# Antibody Fv design against a bacterial carrier domain-containing protein

Target (residues named without a prefix): MNDENLNKLTDVFRTLFNYPDLVLHDGLVAADVPGWDSFNHINLIINIEEEFGVQFTNDEVTKMQNIGDLKKILALKIPA

Starting Fv (heavy chain H: and light chain L:, each numbered sequentially): VH: EVQLVESGGGLVKPGGSLRLSCAASGYTFTSYTIHWVRQAPGKGLEWIGYIYPAKENAHYNEKFKTRFTISVDKAKNSAYLQMNSLRAEDTAVYYCTRFNRDTTAFDYWGQGTLVTVSS VL: DIQMTQSPSSLSASVGDRVTITCRASEDIYGYLAWYQQKPGKVPKLLIYDASSLQTGVPSRFSGTGSGTDYTLTISSLQPEDVATYFCQQTVLIPYTFGQGTKLEIK

Structure prediction before any mutation:
Amino acid sequence: MNDENLNKLTDVFRTLFNYPDLVLHDGLVAADVPGWDSFNHINLIINIEEEFGVQFTNDEVTKMQNIGDLKKILALKIPA
Amino acid sequence: EVQLVESGGGLVKPGGSLRLSCAASGYTFTSYTIHWVRQAPGKGLEWIGYIYPAKENAHYNEKFKTRFTISVDKAKNSAYLQMNSLRAEDTAVYYCTRFNRDTTAFDYWGQGTLVTVSS
Amino acid sequence: DIQMTQSPSSLSASVGDRVTITCRASEDIYGYLAWYQQKPGKVPKLLIYDASSLQTGVPSRFSGTGSGTDYTLTISSLQPEDVATYFCQQTVLIPYTFGQGTKLEIK
């Protein structure tokens, strides 16, 4: 995933979770981010889909255990 | 030419309150989080919390959350640390500092203001 | 919370010596590590960000390396003005945490 797309993804997280200095390292999990509950998880997925013009399957969402997983799945869906 | 200038430190008795000020200049105040960090005499650095002026939201180290409040006045380009129920262990130099998310570090520090809590 | 442990707590070295200070995090911090210098009676000053990037205006004798949980600050040739306490800090997650400091003296 290139730097421009990583910056876009980071901005989605920072805005949604009101955490302006958040960094997206591969080990980041929901417990690390205040306010990341099931409601905001759904909103996060929707905002990512809109930002990148992609759609995640239910299987893909279920397999996202950390930000590293999200980055991998997203990279497969956006054009190179 | 980025400057952060703390003020409001002094001697206060245990149980007292004190409000510290941090005047910022030389940059777009709303673009950076402002953090408070303290250093007890001869000791290390301890992070207190931050405020994001653009949204006026604050976040605290849990250790201080019940006694300390961070606020901002965007018109004055200033942040504040309100400290209540002060104790001897709160004696420290208090710094305000700016976090730069591009370098992920505190790039500018104020000169500090000394708070002494003593009977 | 991520704990940061520095080694050594203090050291003495001669002008011209190579000095190494280490910092260990209690968990992976993914290279989000800063080093600060605090000279006696002065405020902290940023030296290194992102583990290895030199802040503007900092002499090139300072360098940083490391990854995962283990990070190192090196002064290649100690100068008299380098007498200070050095702190590491993780910048990966709030609450931000600092190492306890390493006091460097000239012998």

All structures and effects described here are model predictions, and none has been tested in the laboratory.

## Step 1: H:Tyr50 and L:Val92

Changing H:Tyr50 to Ser and L:Val92 to Tyr was predicted to diminish binding. In CDR-H2, the small serine lost the ring's packing against target Pro20. In CDR-L3, the tyrosine kept His25 and added Val23, which apparently did not compensate. The starting design remained the reference.

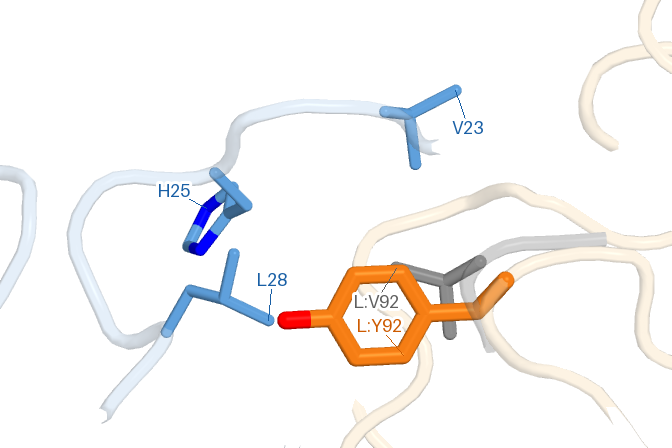
L:Val92 to Tyr beside Val23, His25 and Leu28, with the old side chain gray, the new one orange and target residues blue. Only one of the repeated predictions is pictured each time, with dashes for its possible hydrogen bonds; a bond that most other predictions lack is treated as absent in the text.

## Step 2: H:Thr33, H:Asn57 and L:Tyr30

With H:Thr33 to Glu, H:Asn57 to Ser and L:Tyr30 to Arg, predicted affinity decreased sharply, and no reliable complex emerged. H:Thr33, in CDR-H1, had packed against Pro20 and Asp21 and hydrogen-bonded to the latter, so glutamate may have introduced charge repulsion. The H:Asn57 bond to the Asn18 backbone and L:Tyr30 packing on His25 were also at stake.

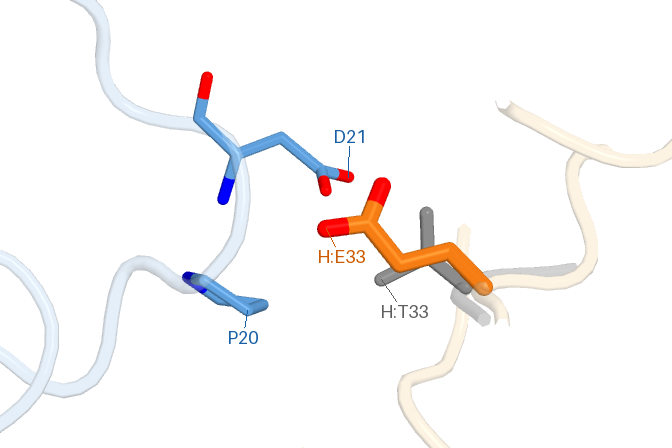
H:Thr33 to Glu near Pro20 and Asp21, overlaid on the reference pose.

## Step 3: H:Glu56, H:Asn57 and H:Asp102

The combination of H:Glu56 to Gly, H:Asn57 to Val and H:Asp102 to Glu was predicted to be neutral and was not kept. Positions 56 and 102 had no stable target contact before or after. Valine traded the backbone hydrogen bond to Asn18 for packing, and H:His59 reached Pro34, suggesting that the bond was replaceable.

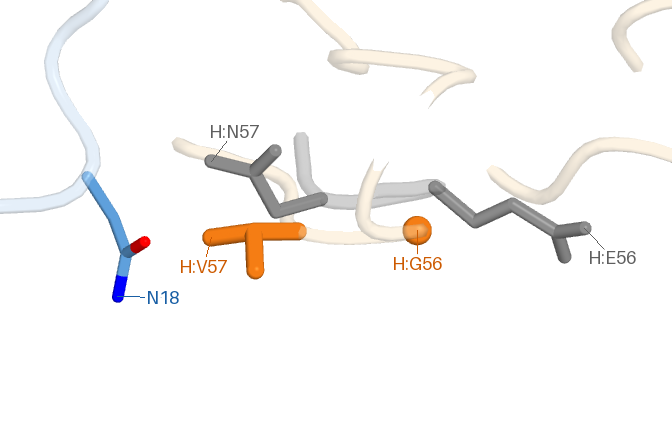
H:Asn57 to Val and H:Glu56 to Gly, shown with Asn18.

## Step 4: L:Tyr30 and L:Leu93

Substituting L:Tyr30 to Phe and L:Leu93 to Ile left predicted affinity essentially unchanged. The CDR-L1 ring still lay against His25 and also touched Gly27, while isoleucine kept Asp32 and added Tyr19. These conservative changes widened the contacts without evident benefit, and the reference stood.

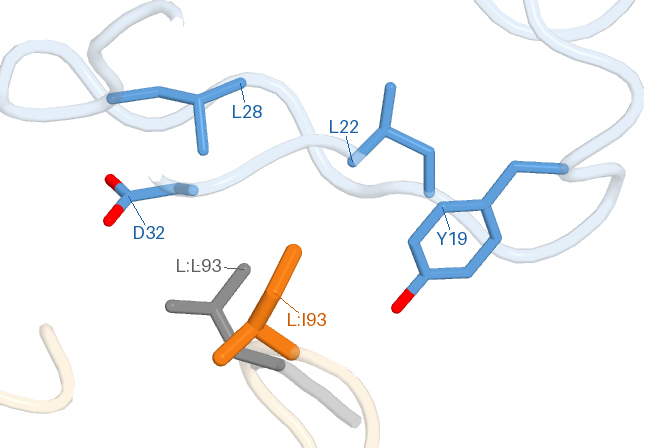
L:Leu93 to Ile among Tyr19, Leu22, Leu28 and Asp32.

## Step 5: H:Thr33, H:Asn57 and L:Leu93

Together, H:Thr33 to Val, H:Asn57 to Gly and L:Leu93 to Ile were predicted to be strongly deleterious, leaving the binding mode uncertain. L:Ile93 and loss of the H:Asn57 side chain had been tolerated earlier, so suspicion fell on H:Val33. Valine resembles threonine in shape but has no hydroxyl to offer Asp21.

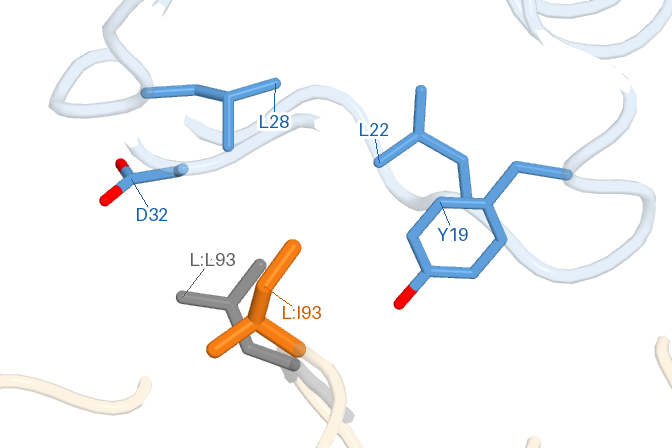
L:Leu93 to Ile, shown with Tyr19, Leu22, Leu28 and Asp32.

## Step 6: H:Tyr52 and H:Phe99

Predicted affinity fell steeply with H:Tyr52 to Ile and H:Phe99 to Met, and the Fv could not be placed with confidence. The original rings had packed against Pro20 from CDR-H2 and Asp21 from CDR-H3, respectively. Aliphatic side chains may have been poor replacements for these flat surfaces.

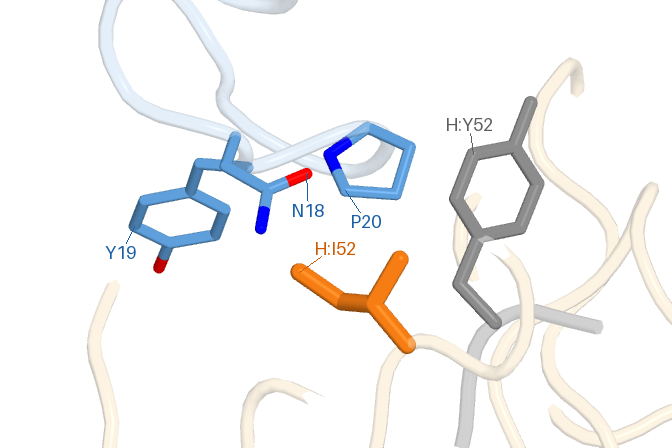
H:Tyr52 to Ile near Asn18, Tyr19 and Pro20.

## Step 7: L:Tyr32, L:Val92 and L:Ile94

Changing L:Tyr32 to Lys, L:Val92 to Ala and L:Ile94 to Pro was predicted to diminish binding greatly. No dependable pose remained. The original residues had packed on Val23, His25 and Tyr19, respectively, and the L:Ile94 backbone had hydrogen-bonded to Tyr19. Added charge, lost bulk or proline's missing amide hydrogen could each have contributed.

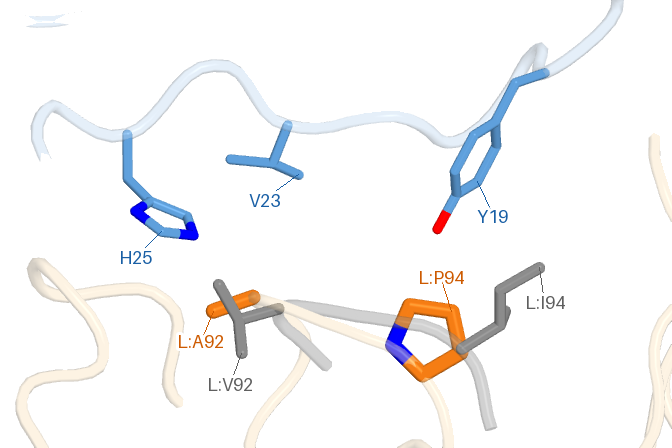
L:Val92 to Ala and L:Ile94 to Pro, shown with Tyr19, Val23 and His25.

## Step 8: H:Thr33 and H:Phe99

H:Thr33 to Glu with H:Phe99 to Trp brought a large decrease in predicted affinity and no trustworthy complex. Both original residues had contacted Asp21. A second carboxylate and a larger ring may have repelled and crowded it.

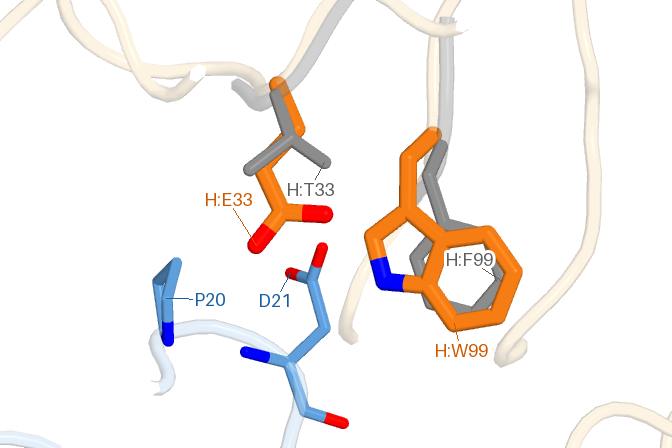
H:Thr33 to Glu and H:Phe99 to Trp near Pro20 and Asp21, overlaid on the reference pose.

## Step 9: H:Tyr50 and H:Asn57

H:Tyr50 to Phe and H:Asn57 to Gly were predicted to boost binding, and this variant became the reference. Phenylalanine kept Pro20 and added Tyr19, while glycine gave up the bond to Asn18. H:His59 gained a hydrogen bond to the Phe17 backbone, and both it and L:Ile94 packed on Pro34. Trimming two polar groups may have let the target settle more favorably.

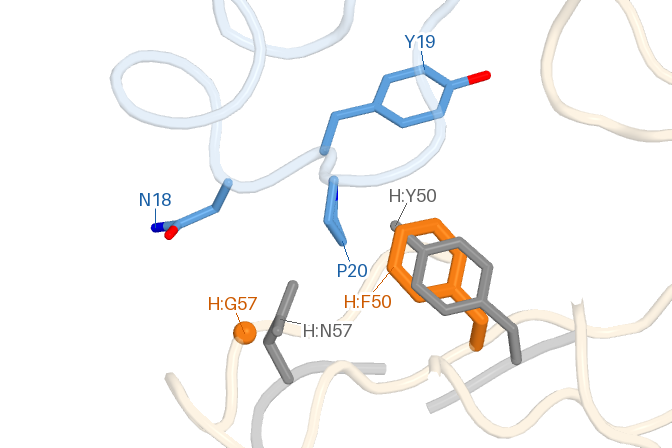
H:Tyr50 to Phe and H:Asn57 to Gly beside Asn18, Tyr19 and Pro20.

## Step 10: H:Thr33, L:Tyr32 and L:Leu93

The substitutions H:Thr33 to Val, L:Tyr32 to His and L:Leu93 to Tyr were predicted to be highly deleterious, with no credible pose. Valine again removed the hydroxyl that bonded to Asp21. A smaller, more polar ring at Val23 and a bulkier residue at Asp32 may have added to the loss.

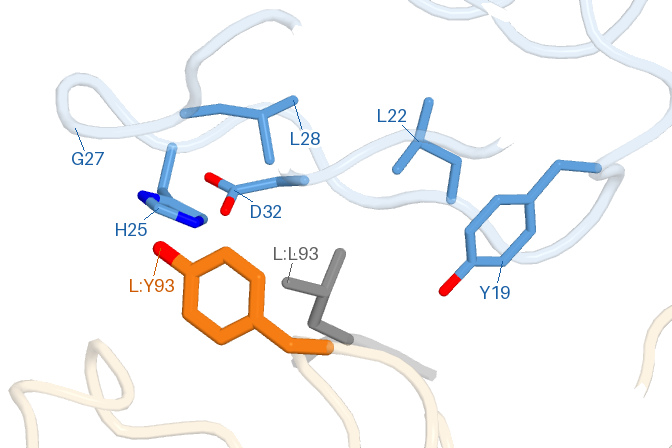
L:Leu93 to Tyr near Tyr19, His25 and Asp32, overlaid on the reference pose.

## Step 11: H:Ala58 and L:Val92

Predicted affinity increased with H:Ala58 to Ile and L:Val92 to Ile, and both were carried forward. L:Ile92 kept His25 and reached Val23, so its extra carbon plausibly improved the fit. Neither residue at heavy-chain position 58 contacted the target steadily, although an indirect effect remained possible.

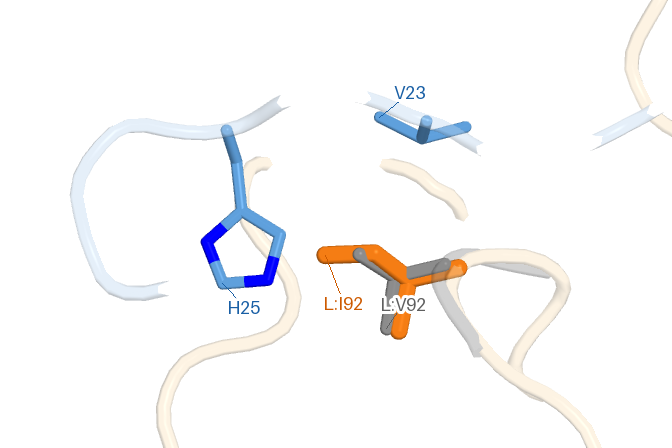
L:Val92 to Ile beside Val23 and His25.

## Step 12: H:Ala54, H:Arg101 and L:Leu93

Combining H:Ala54 to Ser, H:Arg101 to Gly and L:Leu93 to Asn was predicted to be beneficial, giving a new reference. Where leucine had only packed on Asp32, asparagine hydrogen-bonded to its backbone and to Tyr19. H:Gly101 merely grazed Asp21, giving up arginine's salt bridge there and its bond to the Pro20 backbone, but also removing a positive charge near Arg14. The new bonds and reduced repulsion may have outweighed those losses. Position 54 stayed out of steady contact.

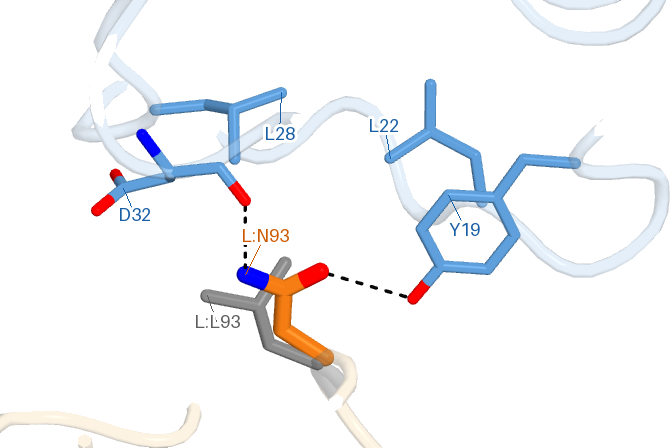
L:Leu93 to Asn among Tyr19, Leu22, Leu28 and Asp32.

## Step 13: L:Ile92 and L:Asn93

Changing L:Ile92 to Leu and L:Asn93 to Thr was predicted to diminish binding markedly. Leucine preserved the packing on Val23 and His25, but the shorter threonine only brushed Tyr19 and Asp32. Loss of the asparagine's hydrogen bonds was the likelier cause.

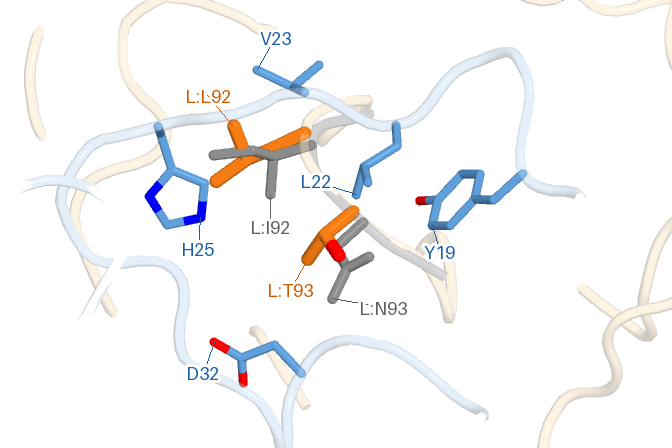
L:Ile92 to Leu and L:Asn93 to Thr, shown with Tyr19, Val23, His25 and Asp32.

## Step 14: H:Thr33, H:Phe50 and L:Ile92

With H:Thr33 to Arg, H:Phe50 to Met and L:Ile92 to Arg, predicted affinity dropped heavily and the pose became unreliable. Arginine could in principle pair with Asp21, but may have been too long for threonine's place. The variant also removed the ring against Tyr19 and Pro20 and put a charge where isoleucine had met Val23 and His25.

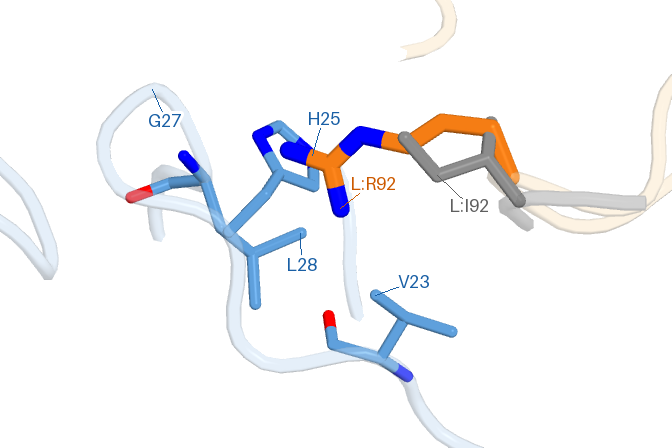
L:Ile92 to Arg near Val23, His25, Gly27 and Leu28, overlaid on the reference pose.

## Step 15: H:Thr33 and L:Tyr32

H:Thr33 to Ile with L:Tyr32 to Leu was predicted to be severely deleterious, and no convincing complex formed. Isoleucine could not donate a side-chain hydrogen bond to Asp21, and leucine replaced the ring against Val23. Hydrophobicity alone was apparently insufficient at one or both positions.

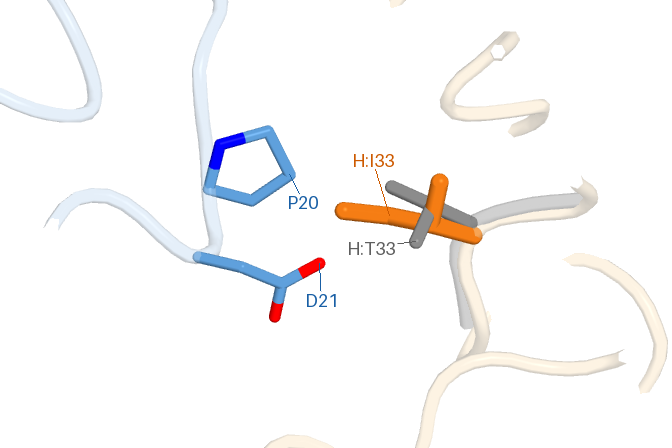
H:Thr33 to Ile near Pro20 and Asp21, overlaid on the reference pose.

## Step 16: H:Phe50 and L:Ile94

A large decrease in predicted affinity followed H:Phe50 to Tyr and L:Ile94 to Leu. Tyrosine kept Pro20 and bonded to the Asn18 backbone, but lost Tyr19. Leucine still packed on Tyr19 and Pro34, without the backbone bond to Tyr19. L:Asn93 also exchanged its bonds to Tyr19 and Asp32 for one to His25, suggesting that CDR-L3 had shifted against the target.

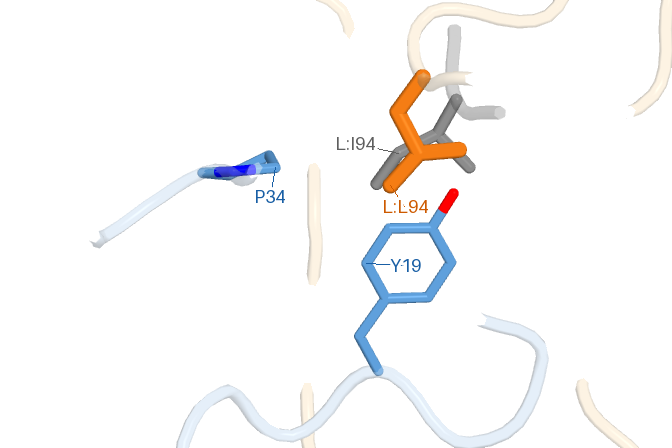
L:Ile94 to Leu beside Tyr19 and Pro34.

## Step 17: H:Phe99 and L:Tyr32

H:Phe99 to Gly and L:Tyr32 to Arg were predicted to diminish binding substantially. Arginine still touched Val23, but glycine left Asp21, and the unchanged H:Thr33 lost its hold on Pro20 and Asp21. New contacts from H:Thr104 to Asp21 and L:Tyr96 to Tyr19 did not compensate. The H:Phe99 ring may have helped position Asp21 for the threonine.

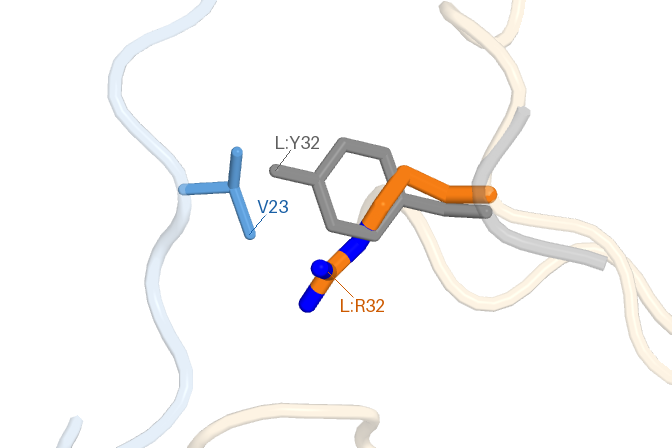
L:Tyr32 to Arg beside Val23.

## Step 18: H:Phe50 and H:Gly101

The pair H:Phe50 to Tyr and H:Gly101 to Val was predicted to be deleterious and was not kept. Valine and H:Thr33 gained packing on Asp21, but tyrosine again traded Tyr19 for the Asn18 backbone, and H:His59 lost its bond to Phe17. Together with steps 9 and 16, this suggested that the tyrosine hydroxyl was unhelpful here.

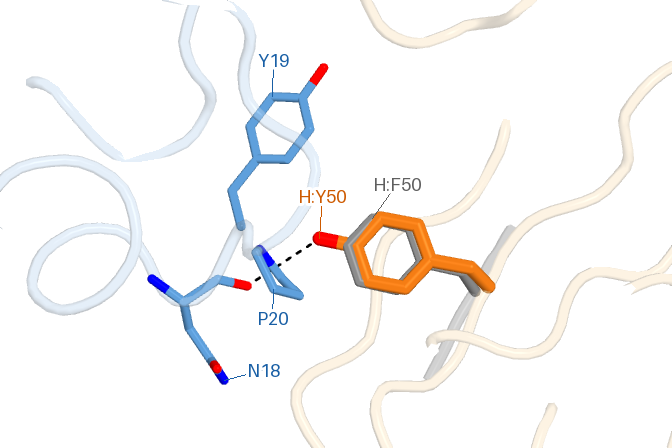
H:Phe50 to Tyr beside Asn18, Tyr19 and Pro20.

## The resulting design

The reference from step 12 was best overall, with a confidently modelled interface and far higher predicted affinity than the start. It carried H:Phe50, H:Ser54, H:Gly57, H:Ile58, H:Gly101, L:Ile92 and L:Asn93.

Final Fv: VH: EVQLVESGGGLVKPGGSLRLSCAASGYTFTSYTIHWVRQAPGKGLEWIGFIYPSKEGIHYNEKFKTRFTISVDKAKNSAYLQMNSLRAEDTAVYYCTRFNGDTTAFDYWGQGTLVTVSS VL: DIQMTQSPSSLSASVGDRVTITCRASEDIYGYLAWYQQKPGKVPKLLIYDASSLQTGVPSRFSGTGSGTDYTLTISSLQPEDVATYFCQQTINIPYTFGQGTKLEIK

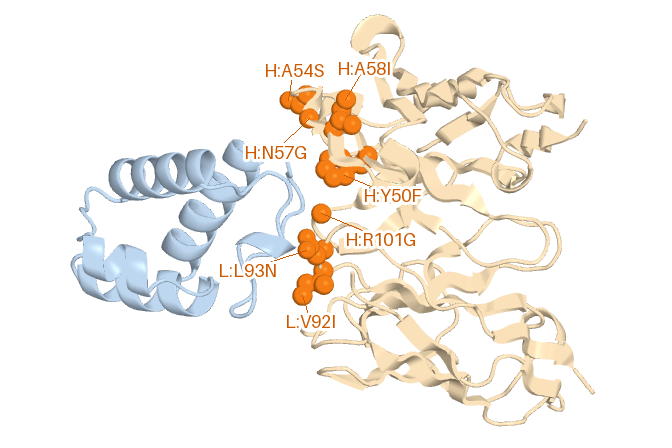
The final complex, with the target pale blue, the Fv pale orange and side chains that differ from the start as orange spheres.

## What the target wants

Substitutions were never made singly, so preferences at individual positions are inferences. The predictions favored a heavy chain fitted around the target's Tyr19–Asp21 loop segment. That meant a small hydroxyl at H:Thr33 for Asp21 and aromatic rings at H:Phe50, H:Tyr52 and H:Phe99. H:His59 added hydrogen bonds to the Phe17 and Asn18 backbones and packing on Pro34. Glycine was acceptable at H:57 and H:101, and the salt bridge to Asp21 appeared dispensable.

On the light chain, the predictions favored rings at L:Tyr30 and L:Tyr32 against His25 and Val23, with the branched L:Ile92 touching both. They also favored an amide at L:Asn93 linking Tyr19 to the Asp32 backbone, and L:Ile94 packing on Tyr19 and Pro34 while its backbone bonded to Tyr19.

The changes to avoid were those that recurred in large predicted losses: replacing H:Thr33, H:Phe99, L:Tyr32 or L:Ile94. Restoring tyrosine at H:50 and shortening L:Asn93 to threonine were also disfavored. Extra contacts seemed to help only when the hydrogen bonds to Tyr19 and Asp21 from L:Ile94 and H:Thr33 stayed intact.